User: The target is a putative toxin-antitoxin system toxin component, PIN family, from Rhodospirillales.

Target sequence: MTQPIPQPDPAARQEVPLRAVLDTNILVAYALLDGGDLRRHAAIRRTVERVRAAGGLLGSAATMAELHGVLMRPGFDRYRPAAERRRFLAEIAAEVRLVEPASVARLCRDPEDDMFLAVALAAGSPWLVTVDKQLLAVRGVGRTRVLRPERFLDAVENPPRPTA

Starting binder: NEKNVPKEELEKLKKELEKIIEELKKAEKINETKTLAEILAILVKAATQINKVLAEVMALDAPDDKEFLIKAAEIIIKAIEEKMQ

Co-folded model of the target and the binder:
């Protein structure tokens, strides 16, 4: 019955929630990637896949309406058939947790960018992932960090170690 | 997902959607992307109050934006009517 005293696993990492707001351009880029382009957009692909697998996708009626409007532009027919883009929209609609957005002061020059911040604040989201420079310049609001896909992946894959 | 919405709120929502359909049928064309996005956001918000309807709306195929919005509103109204039975 005598056993060695277990030692703490030094590689143990604090689990980081994967609830996130992904801006429209992240989801559109993901939906339009083909097999060859996935290597160039690996951070976007992994970001979307990680958040979706965790069931962590956050949005609002406004962000879903924008996603539909952008993704269904006829110019995208050359990248993906419209039926495939509609199927993706239906998948996201079934997965997304919709919140009523918070009222936010004007933080970005483009008011359409403020809607993502409003979702993040209302949901208490730890993350807003974007490549938009105006959103990135906000850096954070409340508990929300505004990050590029690469920085988001680094934060969730290499979280700070707990202090002893 | 599914919300418990009182019948009175569903009736109000149905009337608002019927008004949107009537206005869309009178319009000759939806010329502004912002107007399309605003109407669609209203419809998506309505759809979130009815379980499983949002995915159906997002999958709709239609020949133009006007017909898309009308069909979306009609699907939501049908779902409201089924819920009120």
């Amino acid at each position: 019955m005598t056993q060695p005293i277990p030692q703490p696993d030094p590689a143990a990492r604090q689990e980081v929630p994967l609830r996130a707001v992904l801006d429209t351009n992240i989801l559109v880029a993901y939906a339009l990637l083909d097999g060859g382009d996935l290597r160039r957009h690996a951070a976007i692909r992994r970001t979307v896949e990680r958040v979706r697998a965790a069931g962590g996708l956050l949005g609002s009626a406004a962000t879903m309406a924008e996603l539909h409007g952008v993704l269904m532009r006829p110019g995208f027919d050359r990248y993906r058939p419209a039926a495939e883009r509609r199927r993706f929209l239906a998948e996201i609609a079934a997965e997304v947790r919709l919140v009523e957005p918070a009222s936010v002061a004007r933080l970005c020059r483009d008011p359409e960018d403020d809607m993502f911040l409003a979702v993040a604040l209302a949901a208490g989201s730890p993350w807003l992932v974007t490549v938009d420079k105006q959103l990135l310049a906000v850096r954070g609001v409340g508990r929300t960090r505004v990050l590029r896909p690469e920085r988001f992946l680094d934060a969730v894959e290499n979280p700070p170690r707990p202090t002893a | 997902n599914e919300k418990n919405v009182p019948k009175e709120e569903l009736e109000k929502l149905k009337k608002e959607l019927e008004k949107i359909i009537e206005e869309l049928k009178k319009a000759e064309k939806i010329n502004e992307t912002k107007t399309l996005a605003e109407i669609l956001a209203i419809l998506v918000k309505a759809a979130t109050q009815i379980n499983k309807v949002l995915a159906e709306v997002m999958a709709l195929d239609a020949p133009d934006d006007k017909e898309f919005l009308i069909k979306a509103a009609e699907i939501i109204i049908k779902a409201i009517e089924e819920k009120m039975q």

Reply: Every structure and every gain, loss or tie described here is a computed estimate, not a measurement.

User: What does A41K/V44I/M58F do? In binder helix 2, Ala41 grazes target Ala61, Ala62 and Ala65, and Val44 touches Ala61. In helix 3, Met58 rests against target Met64, His68, Leu89 and Ala93.

Reply: It ranks better and becomes the parent. Lys41 meets target Ala62, Ile44 adds Met64 and Ala65, and Phe58 keeps methionine's partners. Binder Ala55 also gains target Ala94. Larger side chains probably cover this nonpolar surface more fully, though their individual contributions are unknown.

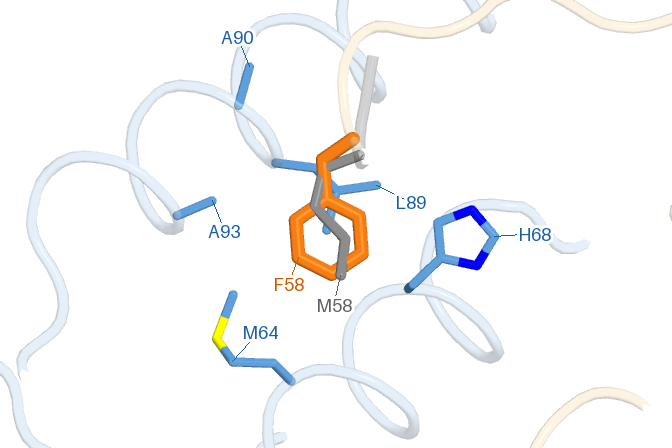
M58F beside target Met64, His68, Leu89 and Ala93, with the old side chain gray, the new orange and target residues blue. These views use one predicted model apiece and draw its polar contacts as dashes; the discussion ignores those that don't recur across predictions.

User: And F58M/A59L/F68Y? Phe58 occupies that patch, Ala59 skims target Arg86 and Ala90, and Phe68 in helix 4 touches target His68.

Reply: Predicted affinity is much lower. No reliable pose emerges, so contacts cannot explain the loss.

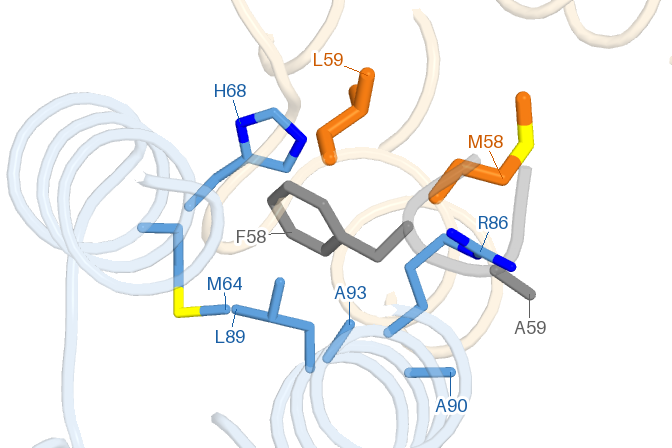
F58M/A59L overlaid on the parent's pose, near target Met64, His68 and Arg86.

User: What about K41D/D61Q/F68L? Lys41 contacts target Ala62, the loop's Asp61 forms a salt bridge with target Arg86, and Phe68 meets His68.

Reply: This ranks far worse, with no dependable pose. Glutamine lacks the charge for that bridge and leucine lacks a ring, but neither can be singled out.

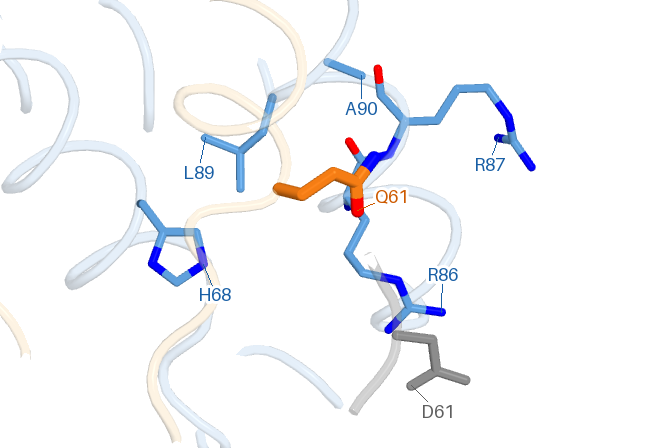
D61Q overlaid on the parent's pose, near target Arg86 and Arg87.

User: How does A55L/F58N/A59Q fare? These helix 3 residues face the target's Ala90 and Ala94, its Met64 patch, and, loosely, Arg86 and Ala90, respectively.

Reply: It is predicted to destabilize the complex greatly, and its placement is uncertain. Small, polar Asn58 plausibly suits the greasy patch poorly.

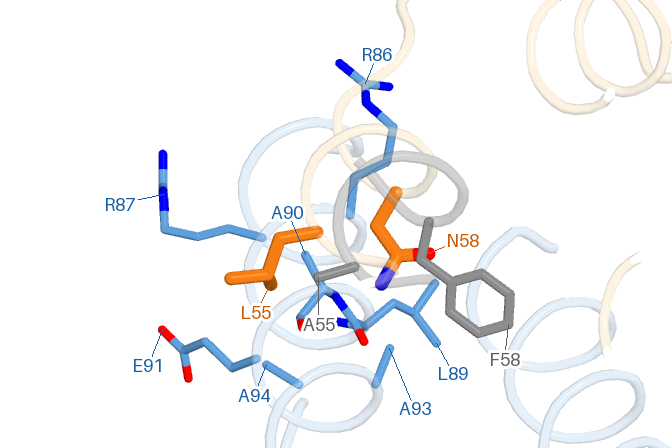
F58N/A55L overlaid on the parent's pose, near target Leu89, Ala90 and Ala93.

User: Consider K41M/A55F/F68Q. The old residues touch target Ala62, Ala90 and Ala94, and His68, respectively.

Reply: The candidate ranks much worse. Without a trustworthy pose, the cause stays open.

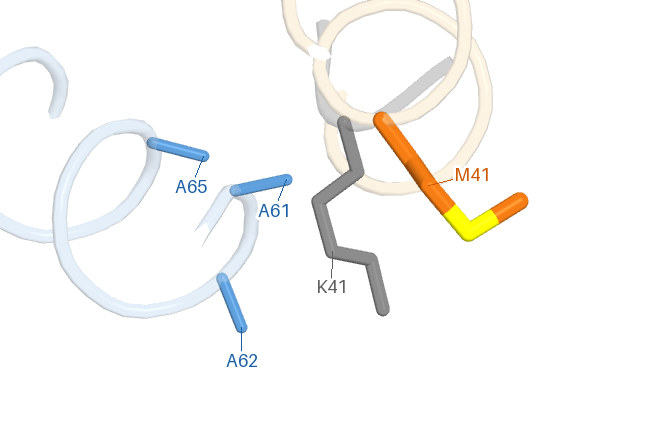
K41M overlaid on the parent's pose, near target Ala61, Ala62 and Ala65.

User: What happens with K41E/I44V/A59L? Lys41 and Ile44 together cover target Ala61, Ala62, Met64 and Ala65, while Ala59 hardly reaches Arg86 and Ala90.

Reply: Predicted affinity is far lower, and the binder has no clear placement. Reversing a charge and trimming a side chain may weaken helix 2's fit.

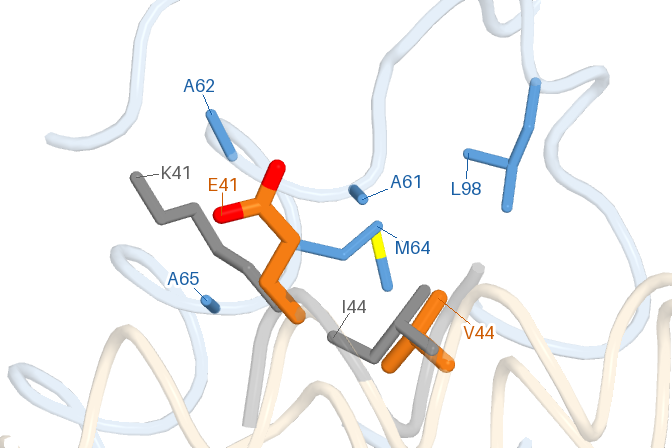
I44V/K41E overlaid on the parent's pose, near target Ala61, Ala62 and Ala65.

User: And I44K/L54F/D61Q? Ile44 contacts target Ala61, Met64 and Ala65, Leu54 in helix 3 touches Ala93, and Asp61 pairs with Arg86.

Reply: It ranks far worse, again without a credible pose. Placing lysine's charge against nonpolar residues is one possible cost.

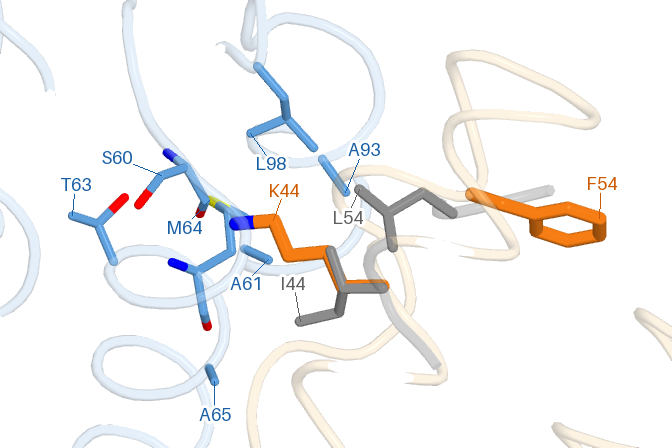
I44K/L54F overlaid on the parent's pose, near target Ala61, Met64 and Ala93.

User: What of K41R/I44Y/V57I? Lys41 touches target Ala62 and Ile44 the neighboring surface, while Val57 in helix 3 makes no lasting contact.

Reply: Strong destabilization of the complex is predicted. Tyr44 keeps isoleucine's partners and hydrogen-bonds to target His68, but Arg41 only brushes the target and Ile57 stays clear. Binder Lys45 loses target Ala61, and binder Ala55 loses Ala90 and Ala94. The bulky ring may prop the surfaces apart.

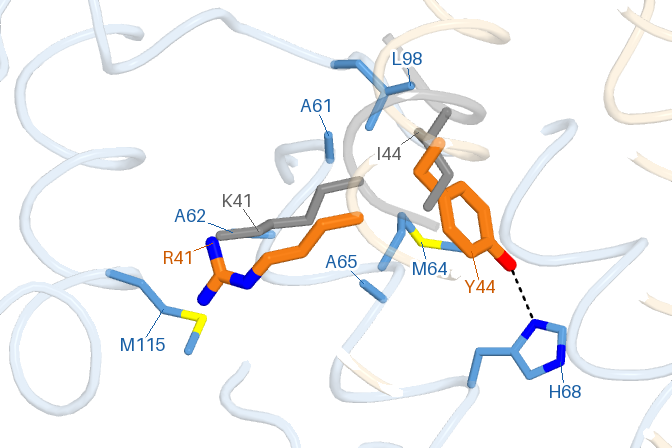
I44Y/K41R beside target Ala61, Met64, Ala65 and His68.

User: How about A55G/L60V/D61L? Ala55 sits against target Ala90 and Ala94. In the loop, Leu60 grazes target Arg86 and Asp61 bridges to it.

Reply: This ranks much worse. The binder moves: Val60 meets target Ala29, Ile44 and Val131, while Leu61 meets Ala29, Leu32 and Tyr79, with a backbone hydrogen bond to His41. Gly55 makes no stable contact, and binder Leu40 and Lys41 lose their partners. The greasier loop may favor another, poorer site.

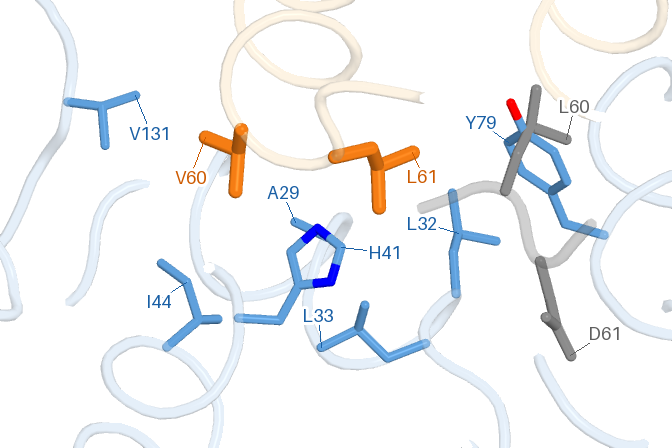
D61L/L60V near target Ala29, Leu32, His41 and Tyr79, with the parent overlaid on the new pose.

User: What does A47G/F58M/A59L do? Ala47, in the loop after helix 2, has no steady contact. Phe58 covers target Met64, His68, Leu89 and Ala93, and Ala59 skims Arg86 and Ala90.

Reply: It ranks far better and becomes the parent. The pose shifts, with Met58 exchanging target Ala93 for Ala90 and Leu59 resting on Arg87 and Ala90. Binder Glu32 hydrogen-bonds to target His68, and binder Thr33 meets Ala65 and Glu66. Binder Leu40 leaves target Ala65 and His68, and Lys41 leaves Ala62.

Gly47 makes no lasting contact, but its flexibility may let the helices resettle. F58M/A59L ranked far worse alongside F68Y, so the combination appears to matter.

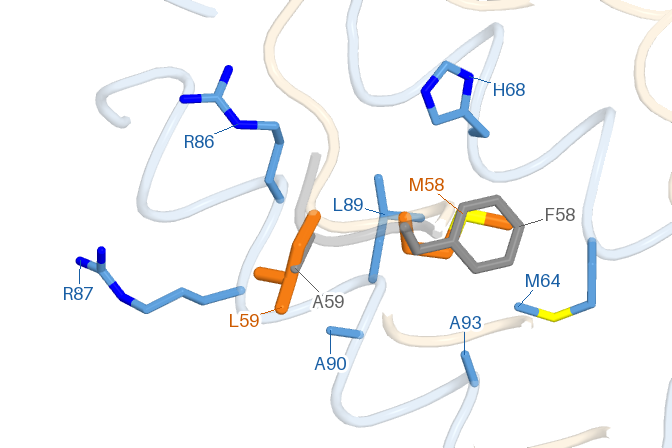
F58M/A59L beside target Met64, His68, Arg87, Leu89 and Ala90.

User: And K3R/E32A/K41A? The loop residue Lys3 has no steady partner, Glu32 in helix 2 bonds to target His68, and Lys41 now touches target Ala61.

Reply: Predicted affinity is about the same, so the parent stays. Arg3 and Ala32 lack stable contacts, Ala41 only grazes target Ala61, and binder Thr33 loses Glu66. These interactions seem dispensable.

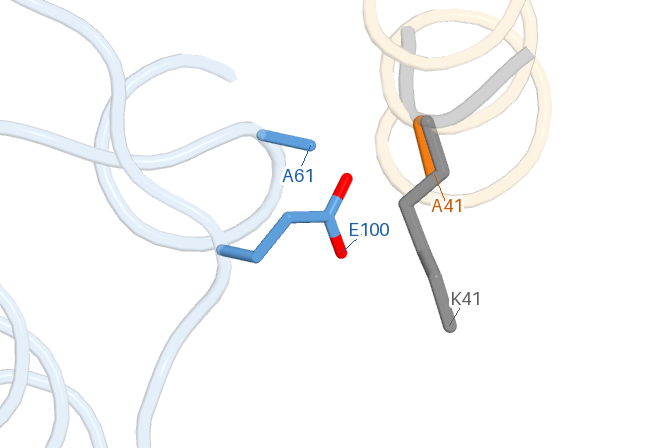
K41A beside target Ala61 and Glu100.

User: What about L54P/A55P/L59A? Leu54 contacts target Met64 and Ala93, Ala55 contacts Ala90, and Leu59 contacts Arg87 and Ala90.

Reply: The candidate ranks far worse. Pro54 and Ala59 lose contact, and Pro55 merely brushes target Ala94. Binder Ile44 loses Ala61, while binder Asn51 loses Ala94 and its hydrogen bond to Ala93's backbone. Consecutive prolines, unable to donate backbone hydrogen bonds, probably distort helix 3.

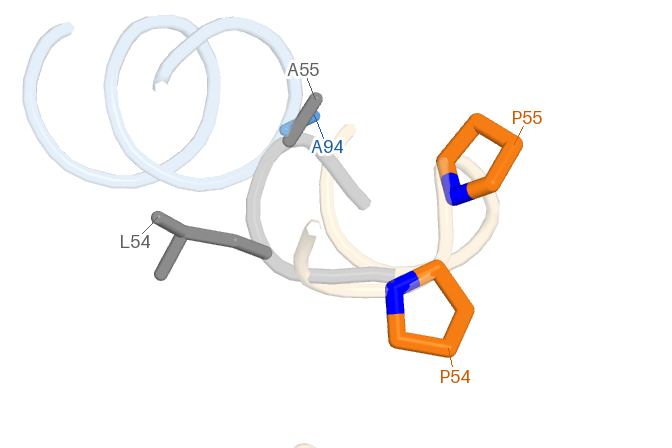
L54P/A55P near target Ala94, with the parent overlaid on the new pose.

User: How does E32A/I44V/A55I compare? Glu32 bonds to target His68, Ile44 touches Ala61 and Leu98, and Ala55 touches Ala90.

Reply: It ranks about level and is not kept. Ala32 loses the bond, Val44 meets target Leu98 and Glu100, and Ile55 meets Ala93 and Ala94. Binder Thr33, Asn51 and Met58 lose target Glu66, Ala94 and Met64, respectively. Gains and losses may cancel.

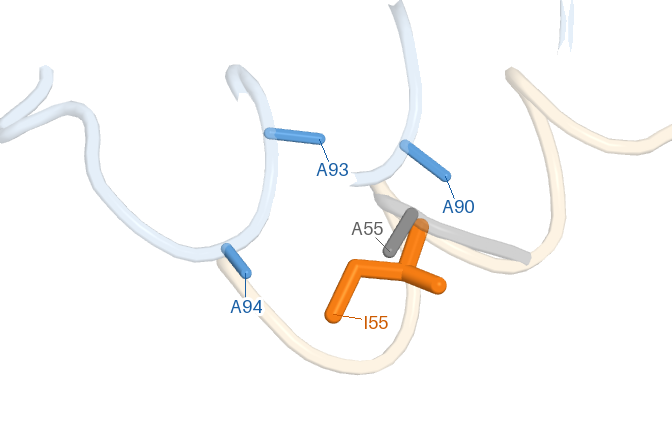
A55I beside target Ala90, Ala93 and Ala94.

User: And A55K/D61W/F68W? The old residues meet target Ala90, Arg86 and His68, respectively.

Reply: Predicted stability hardly changes, and the parent remains. Lys55 keeps target Ala90, Trp68 keeps His68, and Trp61 trades the salt bridge for His68 and Met72. Binder Thr33 loses Glu66. New aromatic packing may offset the lost charge pair.

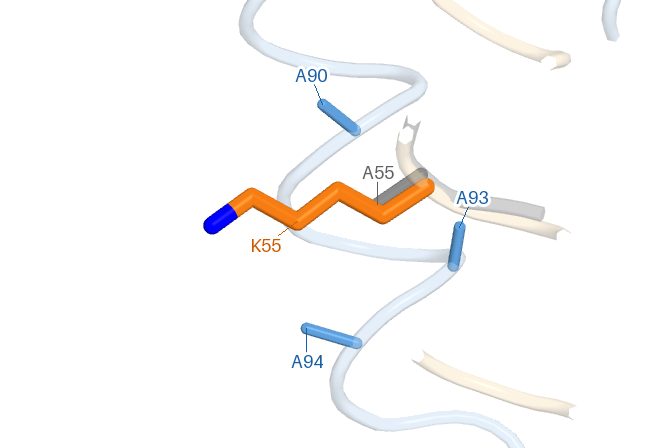
A55K beside target Ala90, Ala93 and Ala94.

User: What does L40V/M58F/D61Y do? Leu40 in helix 2 touches target Ala61, Met58 covers Met64, His68, Leu89 and Ala90, and Asp61 pairs with Arg86.

Reply: It roughly ties with the parent, which stays. Val40 keeps target Ala61, Phe58 adds Ala93, and Tyr61 lies against Arg86 without a salt bridge. Similar coverage probably explains the tie.

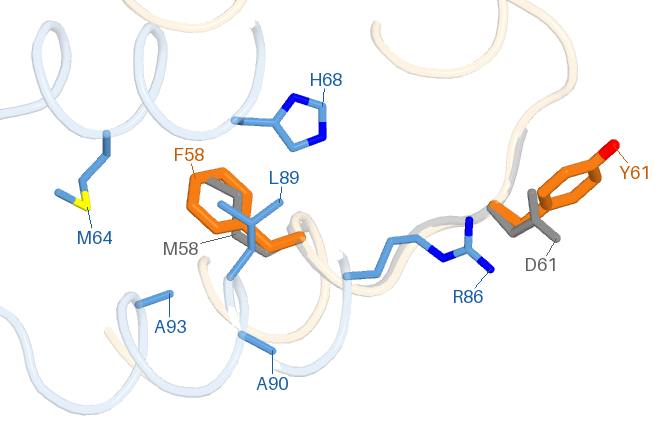
M58F/D61Y beside target Met64, His68, Arg86 and Ala93.

User: Which design is best overall?

Reply: The A47G/F58M/A59L candidate, which ranks far better than the start and has a confidently predicted interface. Its net changes are A41K/V44I/A47G/A59L.

Final binder: NEKNVPKEELEKLKKELEKIIEELKKAEKINETKTLAEILKILIKAGTQINKVLAEVMLLDAPDDKEFLIKAAEIIIKAIEEKMQ

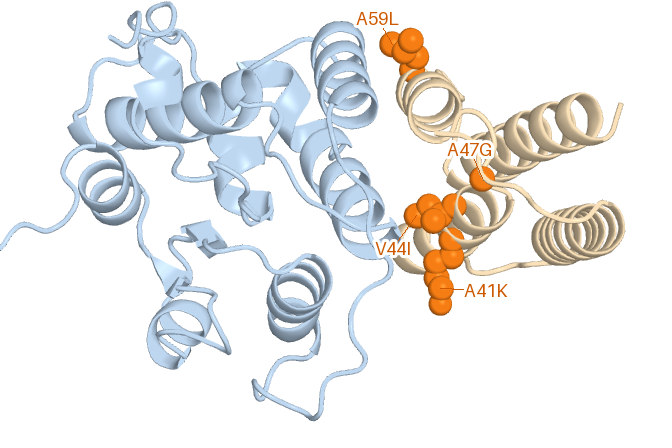
The final complex, target pale blue and binder pale orange, with side chains differing from the start as orange spheres.

User: What does this target want from a binder?

Reply: The predictions favor nonpolar coverage by binder helices 2 and 3. That means methionine or phenylalanine at 58 against target Met64, His68 and Leu89, with Leu54 on Met64 and Ala93 and Leu59 on Arg87 and Ala90. Binder Leu36, Leu40 and Ile44 cover target Ala65, Ala61 and Leu98, with valine tolerated at 40 or 44 in this pose. Binder Asn51 hydrogen-bonds to the target backbone at Ala93 and Val96, an aromatic residue at 68 meets target His68, and Gly47 accompanies the best pose.

In that pose, binder positions 32, 41 and 55 accept some variety, and aromatic residues can replace Asp61. The predictions disfavor prolines in helix 3, asparagine at 58, lysine or tyrosine at 44, and acidic residues at 41, although each appears only alongside other changes.